Mutations in a minibinder against a Citrobacter freundii glycosyltransferase

The target was a glycosyltransferase from Citrobacter freundii, or possibly one domain of it.

Target sequence: MSTGVKRLLYPAFPRTFKNFNILLDAMAILKKQQIHIYNKLNIILTFNKGMTKFGDFIIFECERRGLQNIHFIGLKSKEKLDDIYRNETDALIFPSKLETWGLPLSEAKEFKLPILSADLPYAHETIGNYERVNFFKPDDAVLLAEKLAAFSQGEDIFGPTTFTDDPAYLVSHSWAELAKQIIDSLEMK

Starting binder sequence: SNISEERLDEVVAQIRAAWAAEGPGDREPPPIKSLITPLPDGSVEVDIAAELDGEEVEAELVVERQ

Modelled complex:
């Protein structure tokens, strides 16, 4: 790796709500508009082809869009993932739209890593008073690209936790309650 | 709005099937966090996350407009 290159890790199983698309979009913006920034960033994803159809689609989209700095390293054991956190990671990037806890947030805190996190209630709960965090809106790739550019240039973009968004997710206490919420959503204009 | 019991039962069955496919059987875990995202064809994508026995379980399904 060249001097000044940053590695951002996102350990996740490839599901739609894990929000890999914001990463692809942000990196594509940087590649098109600020290639020198793009070349200093690497995103490391812990899945590979064959795990889910959605994961395969994400890999295909990276290839189609020429996003070679997004790397798919496959499923890692806890032991190997800890080694990656410790020795090969400059920050956790965690764009997930839905988590019960967000275990990688807790793991990154344990390794004292900077965290770029979706600005959602689950993340605020797990991050707590941890200061090395930057929250981004999970649907704003332009702003994420700006944060990634600042990070790549050595700017200290991490600071005390602030809560700037309402949660996008719903809570229910039974399948019947969830079903009602789904049906209500289908009936909205 | 009023929801027919038949429609409610149909959607519950879809949720339970998607949940069971992830391995925890048909156990109903409270609380359940979800995202409901409208799709262009009028259906919704439903993403579900919940904790069972200290373990995070996640599921997804698409529910169509009747």
């Amino acid at each position: 790796m060249s001097t000044g290159v940053k590695r951002l890790l996102y350990p996740a199983f490839p599901r739609t709500f894990k929000n890999f698309n914001i990463l692809l979009d942000a990196m594509a913006i940087l590649k098109k508009q600020q290639i020198h920034i793009y070349n200093k960033l690497n995103i490391i994803l812990t899945f590979n082809k064959g795990m889910t159809k959605f994961g395969d689609f994400i890999i295909f989209e990276c290839e189609r869009r020429g996003l070679q700095n997004i790397h798919f390293i496959g499923l890692k054991s806890k032991e190997k993932l800890d080694d990656i956190y410790r020795n090969e990671t400059d920050a956790l990037i965690f764009p997930s739209k839905l988590e019960t806890w967000g275990l990688p947030l807790s793991e990154a805190k344990e390794f004292k890593l900077p965290i770029l996190s979706a600005d959602l209630p689950y993340a605020h709960e797990t991050i707590g008073n941890y200061e090395r965090v930057n929250f981004f809106k999970p649907d704003d790739a332009v702003l994420l690209a700006e944060k990634l550019a600042a990070f790549s240039q050595g700017e200290d973009i991490f600071g005390p936790t602030t809560f700037t968004d309402d949660p996008a997710y719903l809570v229910s206490h039974s399948w019947a309650e969830l079903a009602k919420q789904i049906i209500d959503s289908l009936e909205m204009k | 709005s009023n929801i027919s019991e038949e429609r409610l039962d149909e959607v519950v069955a879809q949720i339970r099937a998607a949940w069971a496919a992830e391995g925890p059987g048909d156990r109903e875990p409270p609380p359940i966090k979800s995202l409901i995202t409208p799709l262009p064809d009028g259906s919704v994508e439903v993403d579900i996350a919940a904790e069972l026995d200290g373990e995070e379980v996640e599921a997804e399904l698409v529910v169509e407009r009747q």

All structures and binding outcomes described here were computed, not measured.

Trial 1 made I32->Q, L35->F and V44->I in the starting binder, which served as the template, meaning the best design so far. On the binder's first strand, I32 paired its backbone with target S172 and lay against S174 and W175, while L35 touched target K97, L98, A168 and Y169. V44, on the second strand, met target L186. For this variant, predicted association with the target was disfavored relative to the template. No reliable pose emerged, so the new contacts were unknown. A polar glutamine beside the target's tryptophan was one plausible liability.

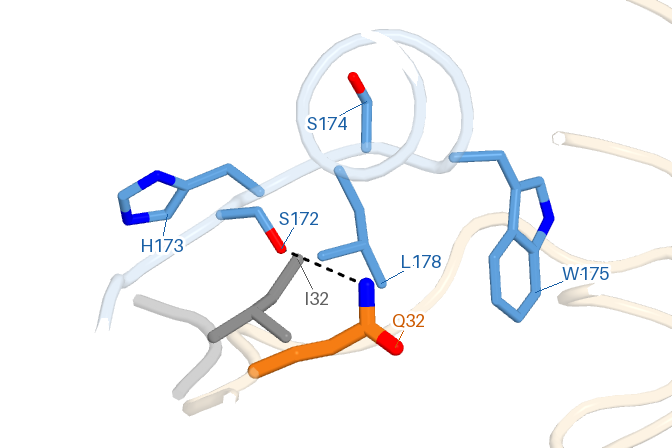
Binder I32->Q near target S172, S174 and W175, with the old side chain in gray, the new one in orange and target residues in blue. Dashes in these pictures mark polar contacts in a single prediction; the text follows the consensus of the predictions, so the two can differ.

Trial 2 made E56->R on the binder's third strand. The glutamate had hydrogen-bonded to target T100 and the backbone of W101, but sat close to the like charge of target E99. The mutation was predicted to be neutral for binding, and the template stayed. The arginine found no lasting contact, and binder P30 lost target H173. Relief from repulsion may have been offset by the lost hydrogen bonds.

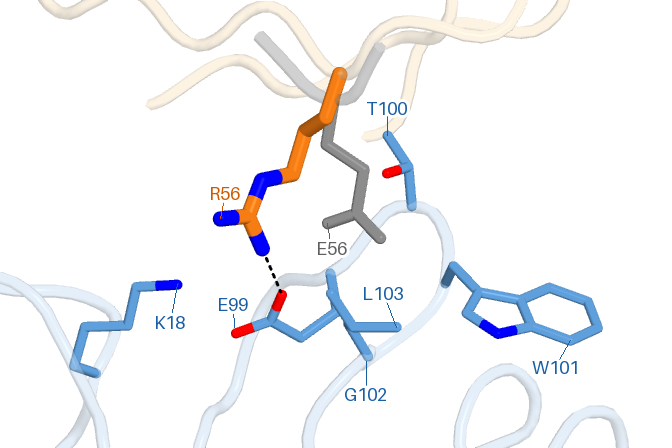
Binder E56->R with target E99, T100 and W101.

Trial 3 made L8->F in the binder's helix, where the leucine rested on target A179 and K180. The variant's predicted affinity came out even with the template's, and it was not kept. The phenylalanine reached target A176, A179 and I183, but binder I3, R7 and V12 each gave up a contact. The larger ring seemed to redistribute the packing without adding to it.

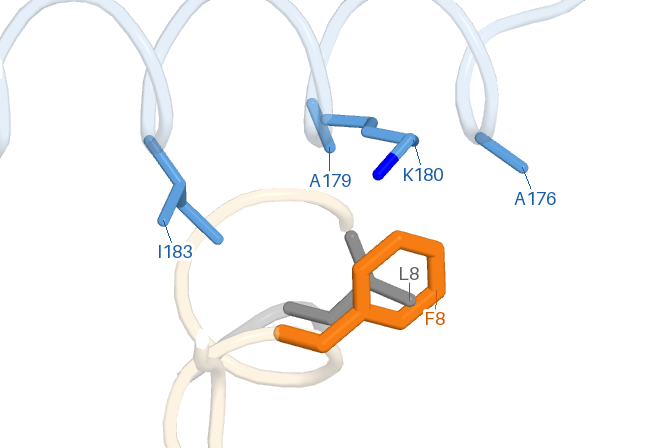
Binder L8->F among target A176, A179, K180 and I183.

Trial 4 combined E28->S, L35->W and E60->W. Binder E28, in a loop, lay against target S174 and W175 and hydrogen-bonded to the W175 backbone. L35 sat by target K97, L98, A168 and Y169, and E60, on the third strand, hydrogen-bonded to target T16 and touched F17. Carrying these, the binder was predicted to bind worse than the template. S28 still bonded to target W175, but W35 moved to target T100 and Y169, and W60 touched only target R15. Binder E22 also lost its salt bridge to R15. The tryptophans may have been too bulky for their sites.

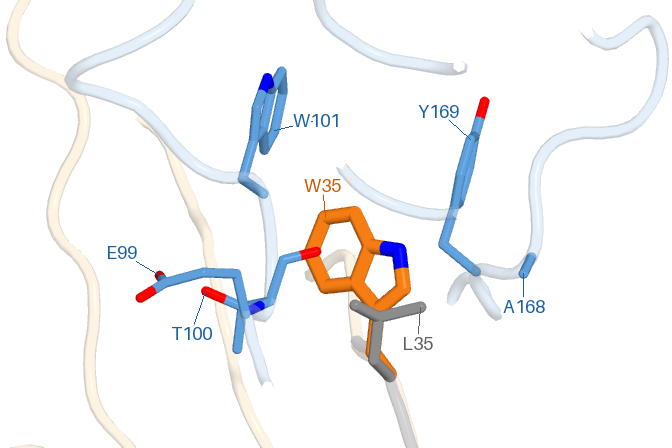
Binder L35->W near target T100, A168 and Y169, with the old binder laid onto the new pose.

Trial 5 made R7->A, E22->K and K33->G. In the binder's helix, R7 leaned on target I183 and E22 formed a salt bridge with target R15. On the first strand, K33 hydrogen-bonded to the backbone of target T100 and lay along Y169. The affinity predicted for this combination trailed that of the template. A7 and G33 only grazed the target, and K22 placed a positive charge beside target R15. Lost packing and repulsion could both have contributed.

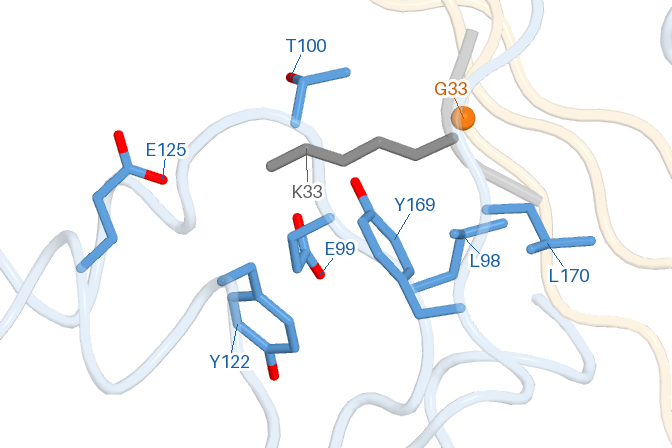
Binder K33->G with target L98, T100, Y169 and L170.

Trial 6 made D47->S on the binder's second strand, where the aspartate rested against target F17. With this mutation, recognition of the target was expected to continue unaltered, and the template was retained. The serine still touched F17, while binder E45 gained packing on target T16 and binder L35 lost target A168. The contact with F17 apparently did not require a charge.

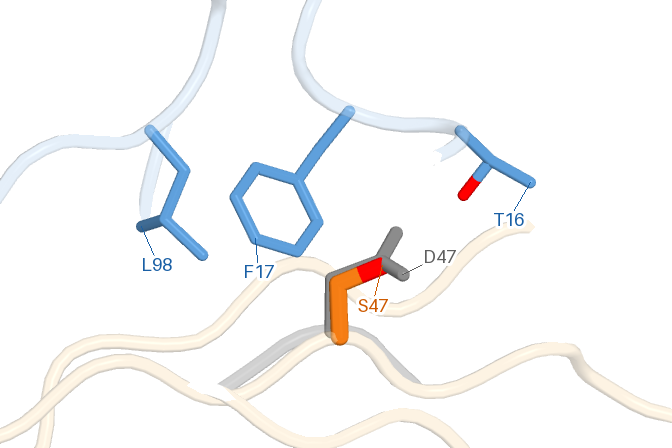
Binder D47->S beside target T16, F17 and L98.

Trial 7 made L8->A, shortening the helix residue that lay on target A179 and K180. Predicted association was on par with that of the template, which stayed in place. The alanine only brushed target A179 and I183. A few packing contacts elsewhere disappeared, and binder E58 gained a backbone hydrogen bond to target R15. With both phenylalanine and alanine tolerated, side-chain size at position 8 appeared to matter little.

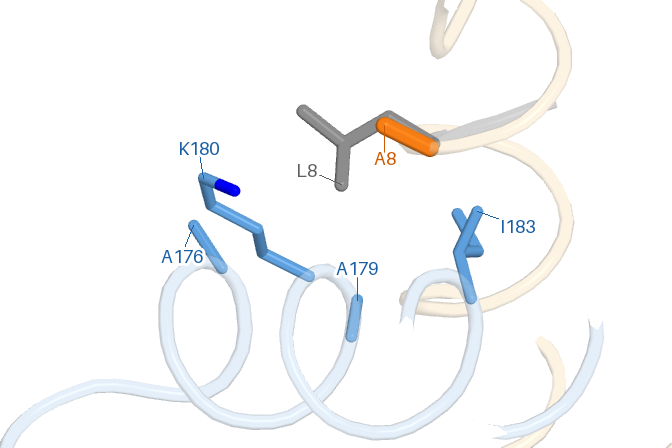
Binder L8->A facing target A179, K180 and I183.

Trial 8 combined L8->H, S34->D and I36->G. Binder L8 touched target A179 and K180. On the first strand, S34 paired its backbone with target L170, and I36 nestled against target L170, Q181 and I182. Together the mutations were a large predicted setback for binding. The complex could not be modelled with confidence. Given the tolerance seen at position 8, the strand mutations were the likelier cause: glycine removes a hydrophobic side chain, and both glycine and aspartate are poor strand formers.

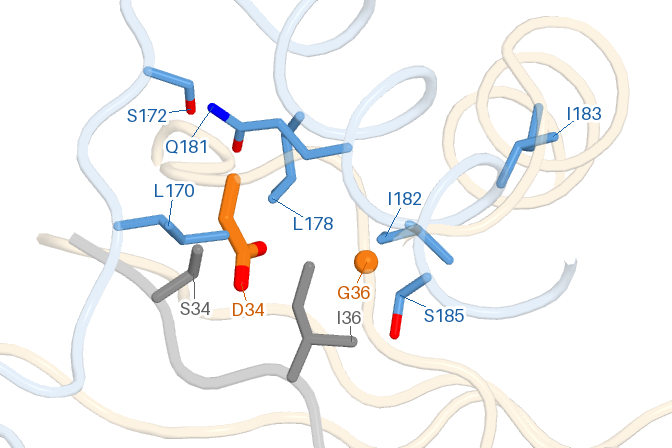
Binder I36->G and S34->D near target L170, S172, Q181 and I182, with the variant laid onto the earlier design's pose.

Trial 9 made R7->E, E28->R and A59->G. Binder R7 touched target I183, E28 lay on target S174 and W175 and bonded to the latter's backbone, and A59, on the third strand, had no consistent contact. Set against the template, the variant's predicted affinity came out behind. Its placement on the target was uncertain, so contacts offered no explanation. Arginine could not have accepted a backbone hydrogen bond as glutamate can, and glycine may have loosened the binder's sheet.

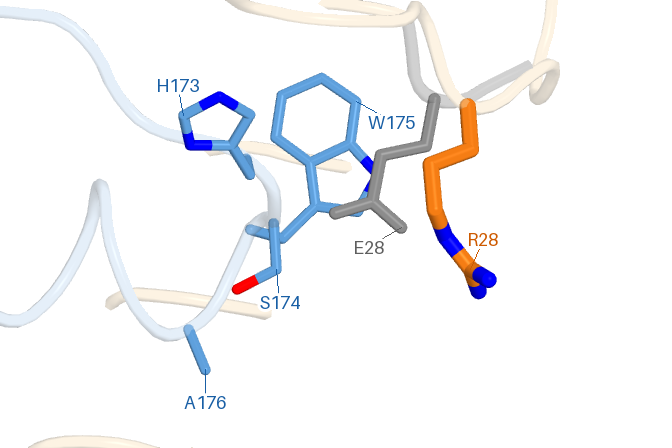
Binder E28->R with target H173, S174, W175 and A176.

Trial 10 made R7->V, A50->G and E56->P. Binder R7 rested on target I183, and A50, on the second strand, scarcely reached target T100. E56 hydrogen-bonded to target T100 and W101 while lying near the negative charge of E99. Carrying these mutations, the binder was predicted to bind far better, and it became the template. V7 kept the contact with target I183, G50 made a backbone hydrogen bond to target T100, and P56 settled against T100 and W101. Binder A49 and E51 gained packing on target E99 and W101, respectively, although a few contacts elsewhere were lost.

Removing the methyl group at 50 and the charge at 56 may have let the binder close in on this target loop. No mutation was isolated, though the neutral E56->R suggested that simply replacing the negative charge was not enough.

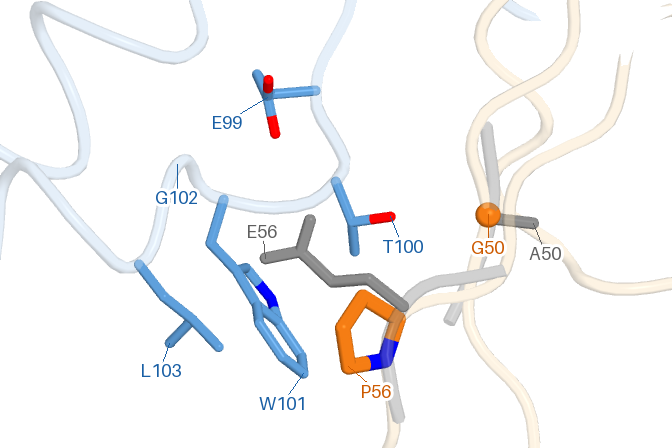
Binder E56->P and A50->G at target E99, T100, W101 and L103.

Trial 11 made V44->I alone in the new template, at the second-strand position facing target L186. The predicted affinity exceeded that of the template, and the mutation was carried forward. The isoleucine touched the same L186 and no new partner. Its extra carbon perhaps filled this hydrophobic contact better. The result also pointed to I32->Q or L35->F as the trouble in trial 1, although the background differed.

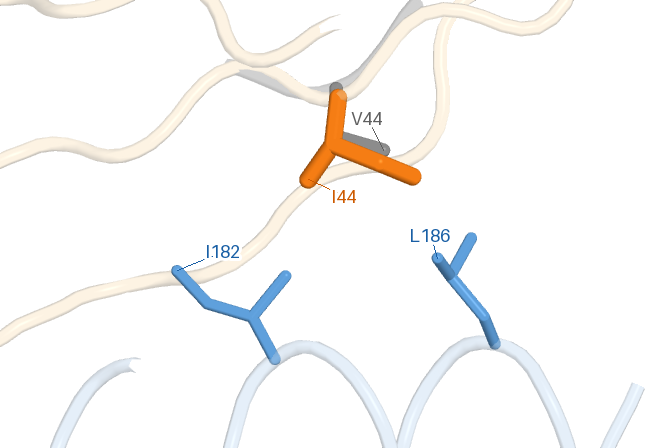
Binder V44->I beside target I182 and L186.

Trial 12 made E28->D, L35->I and E60->D. Binder E28 engaged target S174 and W175, and L35 touched target K97, L98 and Y169. E60 lay on target R15 and F17 and hydrogen-bonded to the T16 backbone. With these mutations, recognition of the target was expected to deteriorate sharply. D28 still bonded to target W175 and I35 kept the leucine's partners, while D60 traded its earlier contacts for a salt bridge to target R15. Binder L8, I32 and V46 each lost a contact, though E22 and I44 each gained one. The shorter acids may have fitted less well, but the contacts did not account for so large a drop.

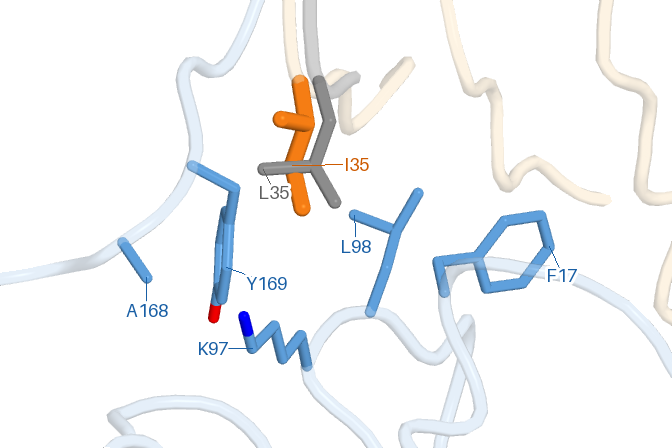
Binder L35->I among target K97, L98 and Y169.

Trial 13 made D26->Q, P30->Y and D47->E. In the loop after the binder's helix, D26 grazed target W175 and P30 rested on target H173, while D47 lay against target F17. For this variant, predicted association was strongly disfavored relative to the template. Q26 had no lasting contact, Y30 stayed on target H173, and E47 kept target F17 and added a hydrogen bond to T16. Binder E60 lost its packing on target R15 and F17, and V46 lost target L178. The longer E47 may have crowded E60, or losing the proline may have relaxed the loop.

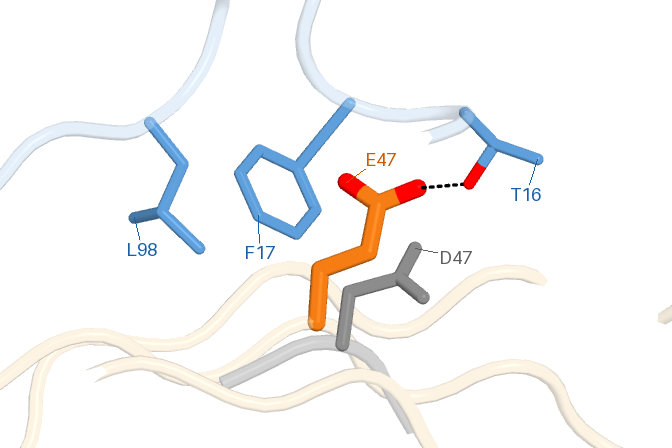
Binder D47->E with target T16, F17 and L98.

Trial 14 combined V7->A, R16->E and I44->L. These binder residues had touched target I183, W175 and L186, respectively. The combination was a major predicted setback for binding. A7 lost hold of the target, E16 remained on target W175, and L44 spread across target I182, S185 and L186. Binder E28, P30 and V46 each lost a contact. Arginine can interact favorably with the face of an aromatic ring in a way glutamate cannot, so R16->E was one suspect, alongside the packing lost at position 7.

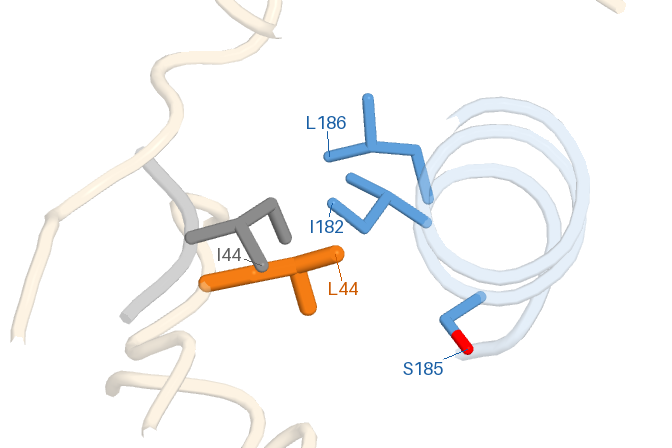
Binder I44->L near target I182, S185 and L186.

Trial 15 made P31->E in the binder loop leading into the first strand. The proline only skimmed target V171, S172 and H173. The variant's predicted affinity came out far behind the template's. The glutamate lay against target V171 and H173, but binder P30, V46 and A49 lost target H173, L178 and E99, respectively. Binder R65 also came near the like charge of target K189, and gains at binder E22 and V63 did not compensate. The proline probably mattered for its rigidity, holding the loop and strand in position despite making little contact itself.

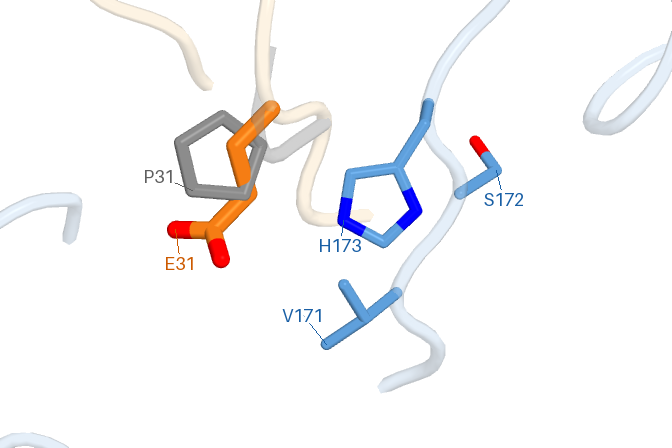
Binder P31->E beside target V171, S172 and H173.

Trial 16 made K33->Q, P38->Y and V57->T. Binder K33 hydrogen-bonded to the backbone of target E99 and T100 and lay along Y169. P38, on the first strand, had no regular partner, and V57, on the third, just reached target T100. Carrying these, the binder was predicted to bind far worse than the template. No trustworthy pose was obtained. Losing the lysine's reach and charge was a plausible cause, consistent with trial 5, but K33 was never mutated alone.

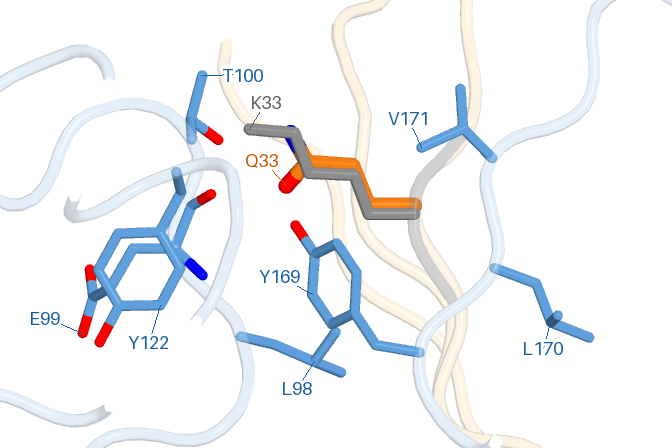
Binder K33->Q with target E99, T100 and Y169.

Trial 17 made I44->L alone, where the binder's isoleucine met target L186. The predicted affinity roughly equaled that of the template, so isoleucine was retained. The leucine kept L186, and binder K33 gained a contact with target L98. The size of this hydrophobic side chain seemed to matter more than its branching. The loss in trial 14 therefore probably came from V7->A, R16->E or both.

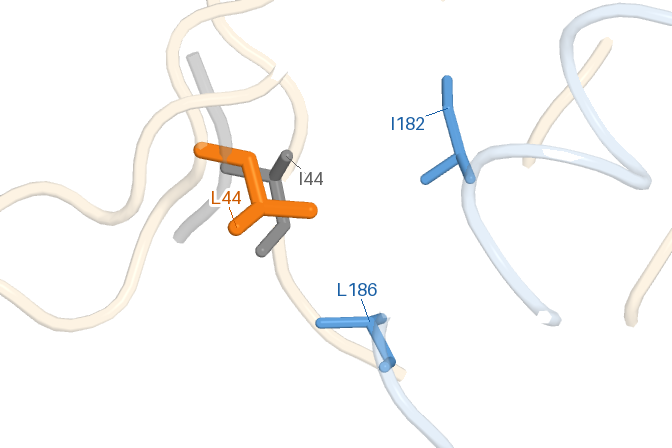
Binder I44->L facing target I182 and L186.

The best design overall was the one from trial 11, carrying R7->V, V44->I, A50->G and E56->P. It had a confidently modelled interface and was predicted to bind far better than the starting binder.

Final binder sequence: SNISEEVLDEVVAQIRAAWAAEGPGDREPPPIKSLITPLPDGSIEVDIAGELDGEPVEAELVVERQ

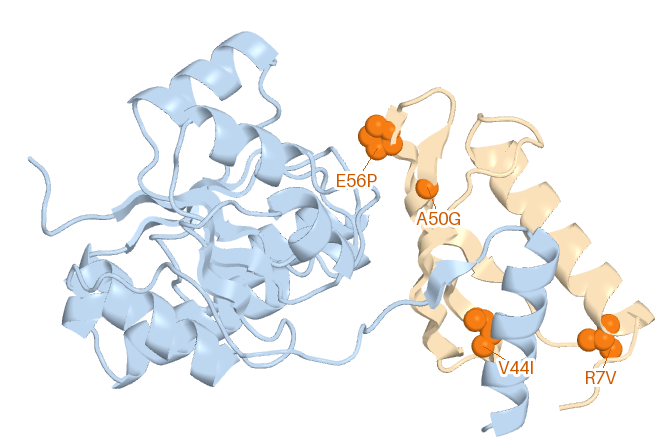
The whole final complex, with the target in pale blue, the binder in pale orange and the side chains that differed from the start as orange spheres.

Overall, the predictions favored a binder that paired a strand with target L170 and S172, through the backbones of positions 34 and 32, and covered the target helix from W175 to L186 with largely hydrophobic side chains. Target W175 was surrounded by binder V12, I15, R16, W19, E28, P29, I32 and I48. Binder V7, V11, I36 and V46 packed further along that helix, and isoleucine or leucine suited position 44 against target L186.

At the target loop from K97 to W101, the predictions favored glycine at binder position 50 and proline at 56, tested only together and with V7, alongside the original K33 and L35. Near target R15, T16 and F17, the best design kept glutamates at 58 and 60. Positions 8 and 47 looked more forgiving, accepting alanine or phenylalanine at 8 and serine at 47.

The clearest thing to avoid was replacing binder P31 with glutamate, which alone caused a large predicted loss. On weaker evidence from combined mutations, the predictions also disfavored polar or glycine replacements for I32 and I36, aromatic bulk at 35, loss of the lysine at 33, changes to the glutamates at 28 and 60, and charge reversal at 16 or 22.